Researcher: The target is a ricin B lectin domain-containing protein from Rhodobacterales: MIRVSVAVVAALTAFQPATAFAQADAYPLAVQQGLDQRAADCSGLDGGTLTVNDGAVGQIDLTGNGEPDWFIDDLHLDCSSAHSLFCGGTGGCGLTLVVGDTATDYLTKGWDVTNLGPIRTVLMQVHGANCGGTNLVYCVDALVWDPEAATFRSVAPTPE

The starting design is an 84-residue minibinder: MKEVKDIKILSESLSENPDGDEVKNIEVTFIYDGKEYEAIVSMLIEPPHGFQVAVKDAEDLIEAVLDVHFQVAEFIYEEKIKNL

Here is the predicted structure of the unmutated complex.
């Protein structure tokens, strides 16, 4: 099993001194908005500071089209004022998958990306209730991107 | 990495998920690391073939959950779904 590693985007241009730090080292807008929300949630709890550890933000091809997509994996985030803010209970940690402008939020106990034959697939362990059971049923949900609908398809209902 | 072995299909059924998608459900048993497990593999019949795998009493799979579940799903995809 391959664990998803932090992919650092270093698309810097040497000729932009007015933007030396700005958006050129940048995450896509949807990723930046997702991180900003997490920082706000953390600071809203007694002024906490968000730490973005290795593995929290990265790139991987989620759709099979050969183009990198993005993720925010809360397993690798920490809030100084609430260490369980992003991970808790028997449901796991938050995970945001970003394809183009579309960000989708999940709760997962562990995830990976693989191929089912020619089909690019995102695997997620989720709470057993998602498979009609209790926490004693180990439930793995698998998502496949539908480019026409701009959504991930799975057996589980579409998240609201 | 240990392999899932002796996958046996016990039953098949069709259902619909809440979004109205047609789902094939395959009940199986399999052997992993000397122990027999029961599982249900559910897969969307229409592309894209999202799926779900439920393994009962699987607490001792902790470090191998995704791998074991995927090996079972891959077998079922090849046997029952790929050529529909």
């Amino acid at each position: 099993m391959i664990r998803v590693s932090v992919a650092v985007v270093a698309a810097l241009t040497a000729f932009q001194p007015a933007t030396a730090f700005a958006q050129a080292d940048a995450y896509p807008l949807a990723v930046q908005q997702g991180l900003d929300q997490r920082a706000a949630d953390c600071s809203g709890l007694d002024g906490g500071t968000l730490t973005v550890n290795d593995g929290a933000v990265g790139q991987i091809d989620l759709t099979g089209n050969g183009e990198p997509d993005w993720f925010i994996d809360d397993l690798h985030l920490d809030c100084s004022s609430a260490h369980s803010l992003f991970c808790g209970g028997t449901g796991g940690c938050g995970l945001t998958l970003v394809v183009g402008d579309t960000a989708t939020d999940y709760l997962t106990k562990g995830w990976d990306v693989t191929n089912l034959g020619p089909i690019r697939t995102v695997l997620m362990q989720v709470h057993g209730a998602n498979c009609g059971g209790t926490n004693l049923v180990y439930c793995v949900d698998a998502l496949v991107w539908d480019p026409e609908a701009a959504t991930f398809r799975s057996v589980a209902p579409t998240p609201e | 990495m240990k392999e899932v072995k002796d996958i046996k299909i016990l039953s098949e059924s069709l259902s619909e998920n809440p979004d109205g998608d047609e789902v094939k459900n395959i009940e199986v048993t399999f052997i992993y690391d000397g122990k027999e497990y029961e599982a249900i593999v559910s897969m969307l019949i229409e592309p894209p073939h999202g799926f779900q795998v439920a393994v009962k009493d699987a607490e001792d799979l902790i470090e191998a959950v995704l791998d074991v579940h995927f090996q079972v799903a891959e077998f079922i995809y090849e046997e029952k779904i790929k050529n529909l």

Where do they meet?

Modeller: Binder strand 4 pairs with the target backbone at Y138, V140 and A142. Binder helix 1 lies across target L116, L123 and Q125, while other strands and loops reach target R153 and V155. All structures and binding effects here are computed, not measured in a laboratory.

Researcher: Is binding tighter or looser after E22P?

Modeller: Neither, really, by prediction. Neither glutamate nor proline at this strand 2 position makes steady contact with the target. The starting design remains the incumbent, the best so far, on which the next substitution is made.

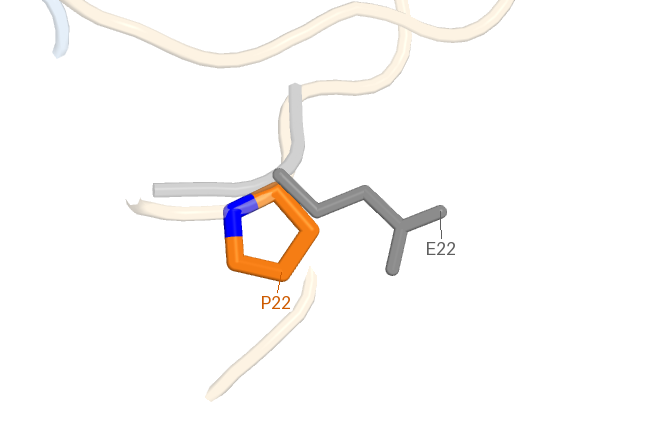
E22P, with the old side chain gray and the new one orange; target residues, otherwise blue, are too distant to be drawn. The close-ups each come from a single predicted structure, whose polar contacts are dashed; the discussion ignores those that don't recur across predictions.

Researcher: What consequence does A54Y have for binding?

Modeller: Predicted binding becomes weaker. This strand 4 alanine rests against target C131. Tyrosine keeps that contact and reaches target V137, but binder H69 loses its packing against target Y138. The bulky ring may disturb the fit nearby.

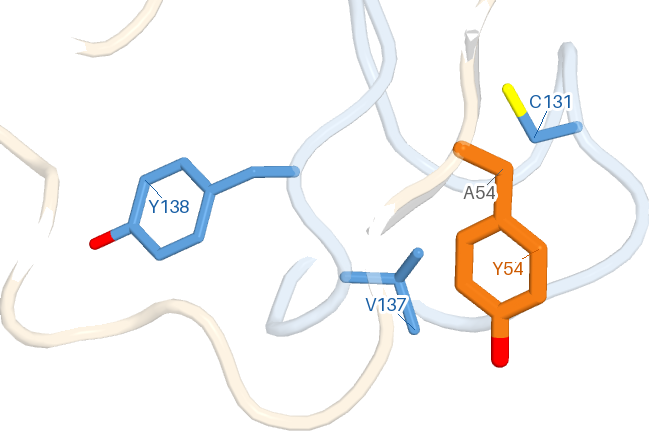
A54Y with target C131, V137 and Y138.

Researcher: Would P18L make the binder better?

Modeller: Probably not; it looks unchanged in the model. Proline and leucine both lie against target P157 from this loop, so one nonpolar contact simply replaces another.

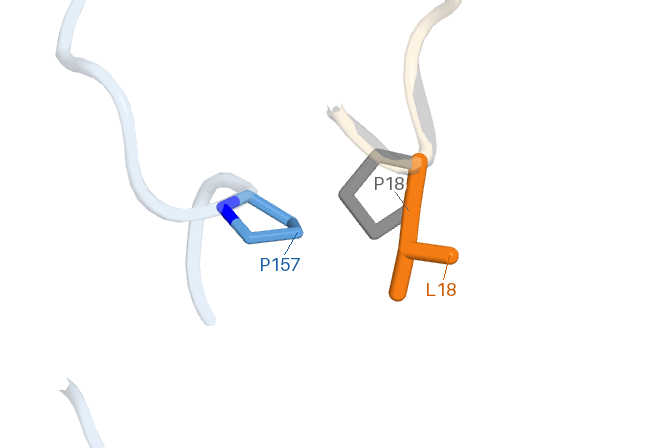
P18L with target P157.

Researcher: Would you expect L44E to destabilise the complex?

Modeller: No, predicted stability stays about the same. The strand 3 leucine touches target R153, S154 and V155, whereas glutamate keeps only V155 and forms no salt bridge with R153. Other contacts come and go, and gains such as binder M43 against target L116 may offset the losses.

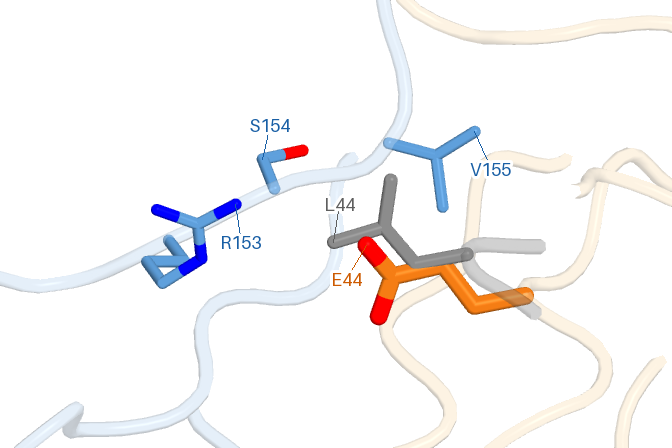
L44E with target R153, S154 and V155.

Researcher: Tighter or looser after E59P?

Modeller: Neither, as modelled. This loop glutamate only grazes target L136 and Y138, and proline grazes just Y138. Binder L61 gains a contact with that tyrosine, to no evident benefit.

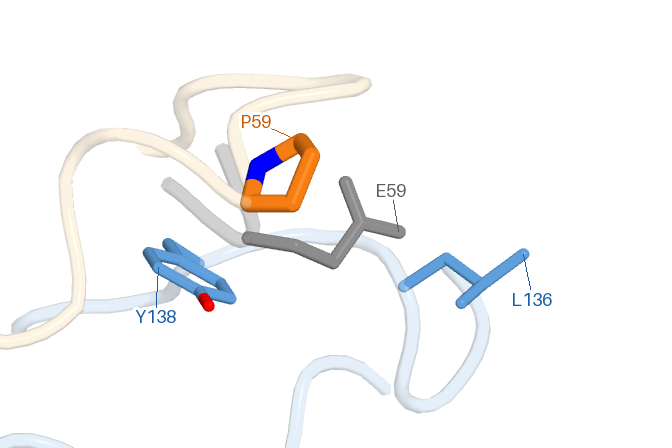
E59P with target L136 and Y138.

Researcher: What does K56R do to binding?

Modeller: Predicted binding is essentially unchanged. The strand 4 lysine brushes target L136, and arginine brushes V137 as well. The charge is conserved and the contacts stay marginal.

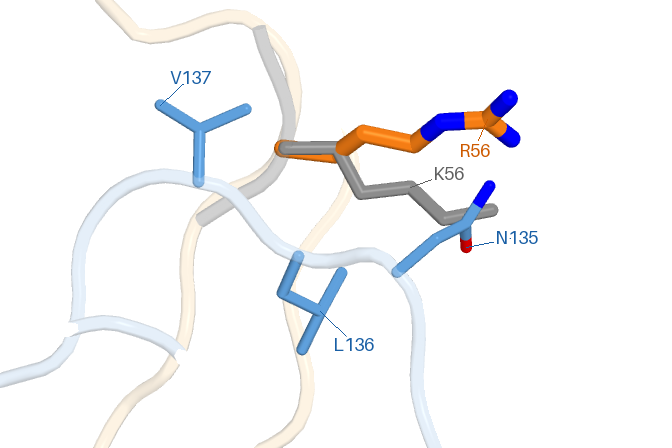
K56R with target N135, L136 and V137.

Researcher: Would F70N improve the binder?

Modeller: Probably not; the prediction looks worse. From helix 1, phenylalanine covers target T114, N115, L116 and L123, while asparagine scarcely reaches T114 and L123. Binder F51 and L66 also lose target L123, although H69 picks it up. A small polar amide seems a poor replacement for a ring on this leucine patch.

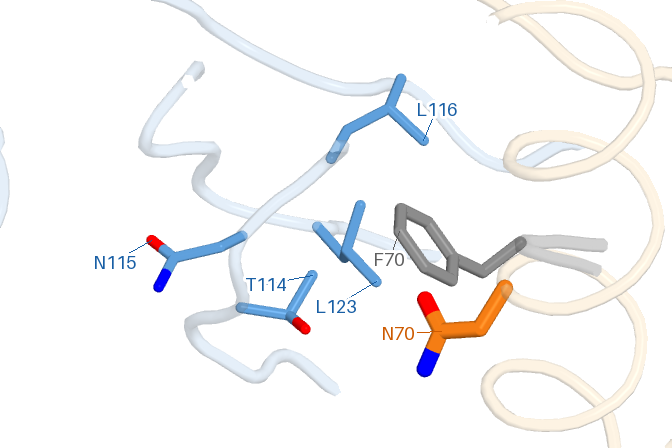
F70N with target T114, N115, L116 and L123.

Researcher: Would Q52R destabilise the complex?

Modeller: No, stability is expected to stay about the same. This strand 4 glutamine hydrogen-bonds to the backbone of target N130 and touches C131, C139 and V155. Arginine keeps all that, adding packing against target N130 and A156 and a salt bridge with D141. The cost of desolvating and ordering a long charged side chain may cancel the gain.

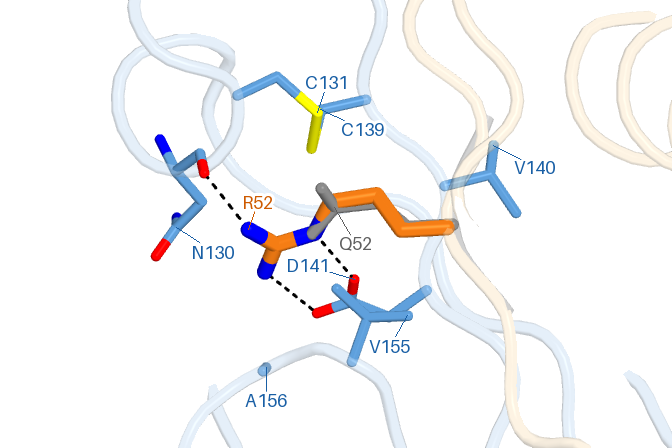
Q52R with target N130, C131, C139, D141, V155 and A156.

Researcher: Is binding tighter or looser with E63D?

Modeller: Tighter, the prediction says. This loop side chain gets shorter and keeps its charge, but neither version holds a steady contact with the target, so the contacts don't explain the gain. The design with D63 becomes the incumbent.

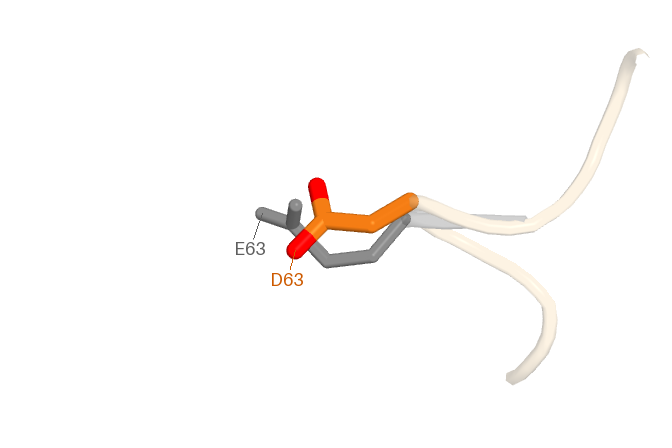
E63D, with no target residue near enough to be drawn.

Researcher: What consequence does F51N have in that design?

Modeller: Predicted binding becomes far weaker. The strand 4 phenylalanine sits among target L116, T121, L123 and A142. Asparagine keeps the backbone hydrogen bond with A142 and adds one to target S154, but loses all that packing. Binder H69 also lets go of target Y138. Hydrogen bonds apparently cannot make up for uncovering this largely hydrophobic surface.

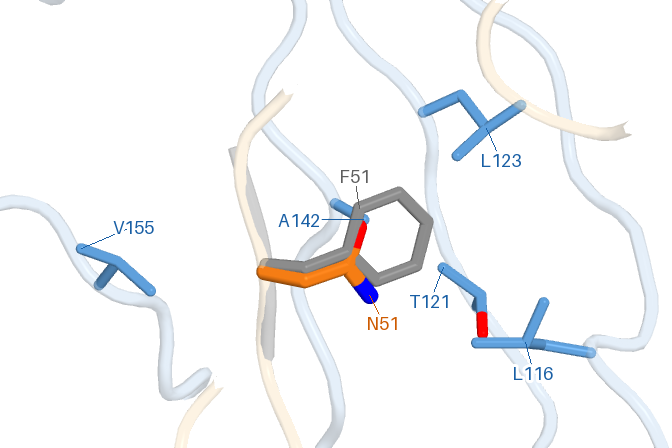
F51N with target L116, T121, L123, A142 and V155.

Researcher: Would L66K make the binder better?

Modeller: Probably not; it is predicted to be far worse. The helix 1 leucine nestles against target W111, L123, Q125 and V140. Lysine trades these for contact and a salt bridge with target D112, and binder H69 loses its hydrogen bond to the target Y138 backbone. The charged group probably cannot settle in leucine's mostly nonpolar site, and the ion pair seems poor compensation.

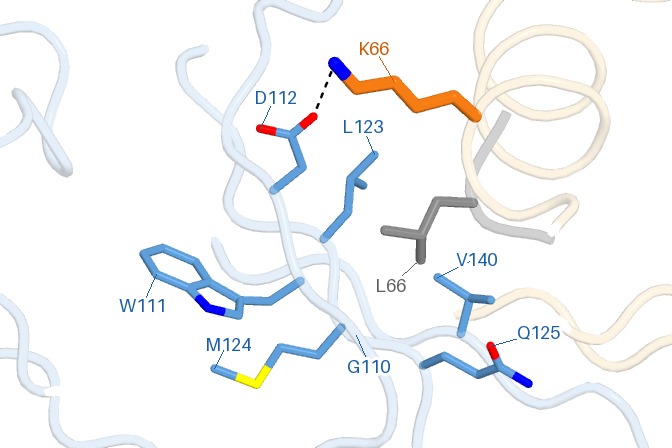
L66K with target W111, D112, L123, Q125 and V140.

Researcher: Would you expect G50A to destabilise the complex?

Modeller: No, the model suggests it is stabilised. Glycine, in the loop just before strand 4, only skims target A142, V144 and R153 through V155. Alanine rests against target S154, though binder S42 and P48 lose their respective contacts with target V155 and D146. The methyl group may help by filling space or by stiffening the loop. A50 joins D63 in the incumbent.

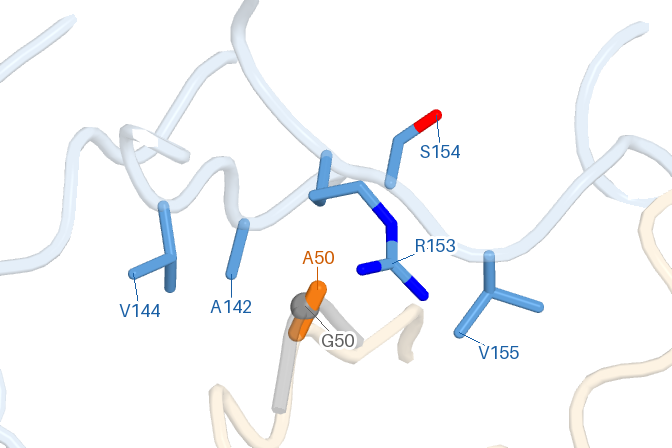
G50A with target A142, V144, R153, S154 and V155.

Researcher: Tighter or looser after V65F?

Modeller: Looser, by prediction. The helix 1 valine touches target Q125 and Y138. Phenylalanine keeps Q125 but exchanges Y138 for target G110. Binder H69 also loses its packing against Y138, and F51 loses target T121. The ring may be too large for the helix to sit as before.

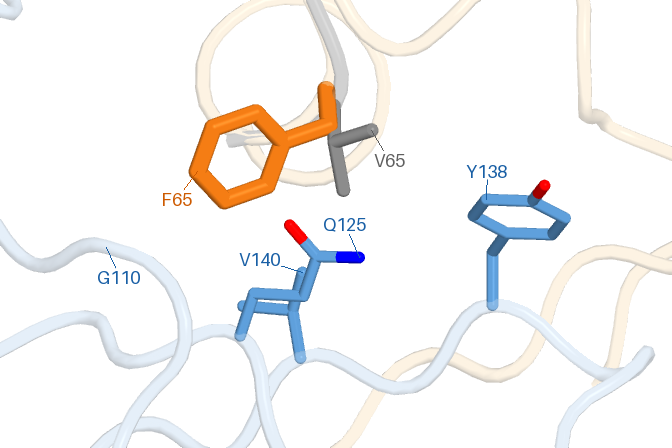
V65F with target G110, Q125, Y138 and V140.

Researcher: What does A50Y do to binding?

Modeller: Predicted binding is about unchanged in this trial. Tyrosine keeps alanine's contact with target S154 and adds V144, R153 and V155. However, binder D21 loses its salt bridge with R153, P48 its packing there, and L44 its contact with V155. The ring seems to replace contacts its neighbours already supplied, and alanine stays.

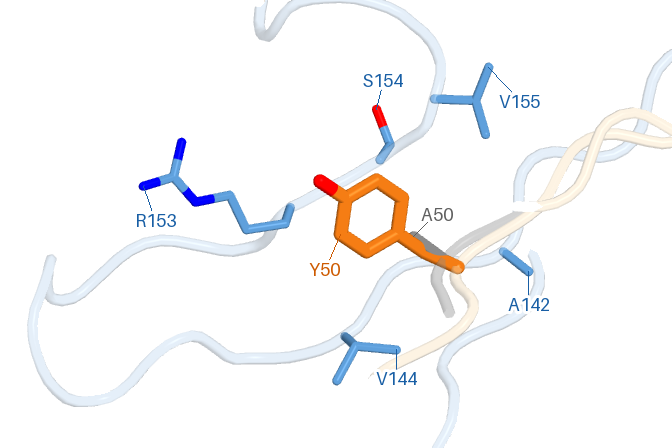
A50Y with target A142, V144, R153, S154 and V155.

Researcher: Would K8E improve the binder?

Modeller: Probably not; the prediction looks unchanged. The substitution reverses a charge on strand 1, where neither residue steadily engages the target.

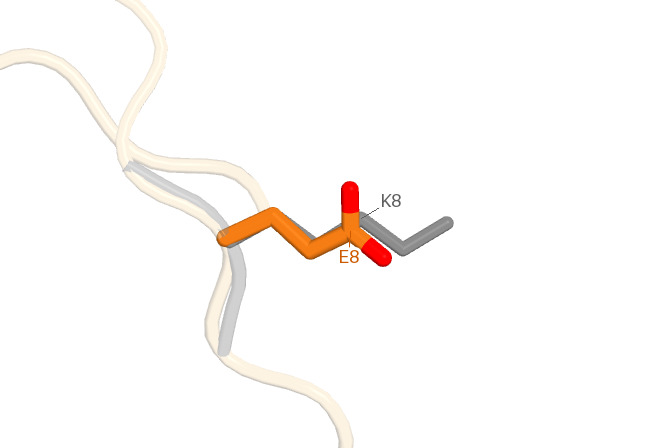
K8E, with no target residue close enough to be shown.

Researcher: Which design is best overall?

Modeller: The one carrying E63D and G50A, which is predicted to be far better than the start: MKEVKDIKILSESLSENPDGDEVKNIEVTFIYDGKEYEAIVSMLIEPPHAFQVAVKDAEDLIDAVLDVHFQVAEFIYEEKIKNL

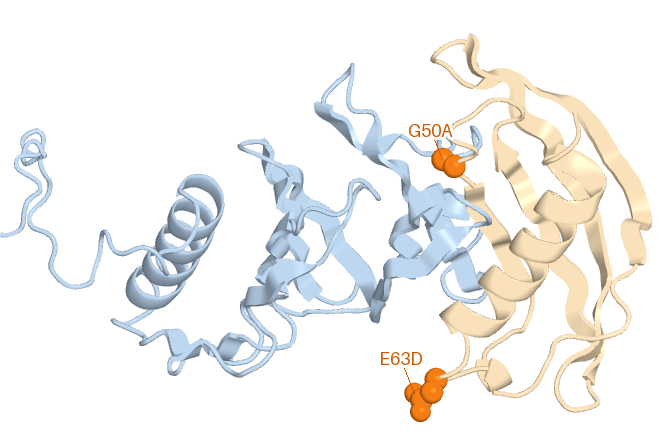
The final complex, with the target pale blue, the binder pale orange, and the side chains from G50A and E63D as orange spheres.

Researcher: So what does this target want from a binder?

Modeller: The predictions favor a paired strand flanked by well-fitted hydrophobic side chains. Binder F51, V53 and V55 make backbone hydrogen bonds with target A142, V140 and Y138. The surface around target L116, L123 and V140 favors aromatic rings at binder 51 and 70 and an aliphatic side chain like leucine at 66. The polar or charged replacements tried there all weaken predicted binding, most severely at 51 and 66.

The predictions also favor keeping binder A54 and V65 small, since an aromatic ring at either position fares worse and costs H69 its packing against target Y138. At binder 50, alanine is preferred to glycine, and tyrosine offers nothing further. At 63, aspartate is preferred to glutamate for reasons the contacts don't reveal. Binder positions 8, 18, 22, 44, 52, 56 and 59 tolerate the substitutions tried. Above all, the predictions argue against giving up hydrophobic packing for an extra salt bridge or hydrogen bond.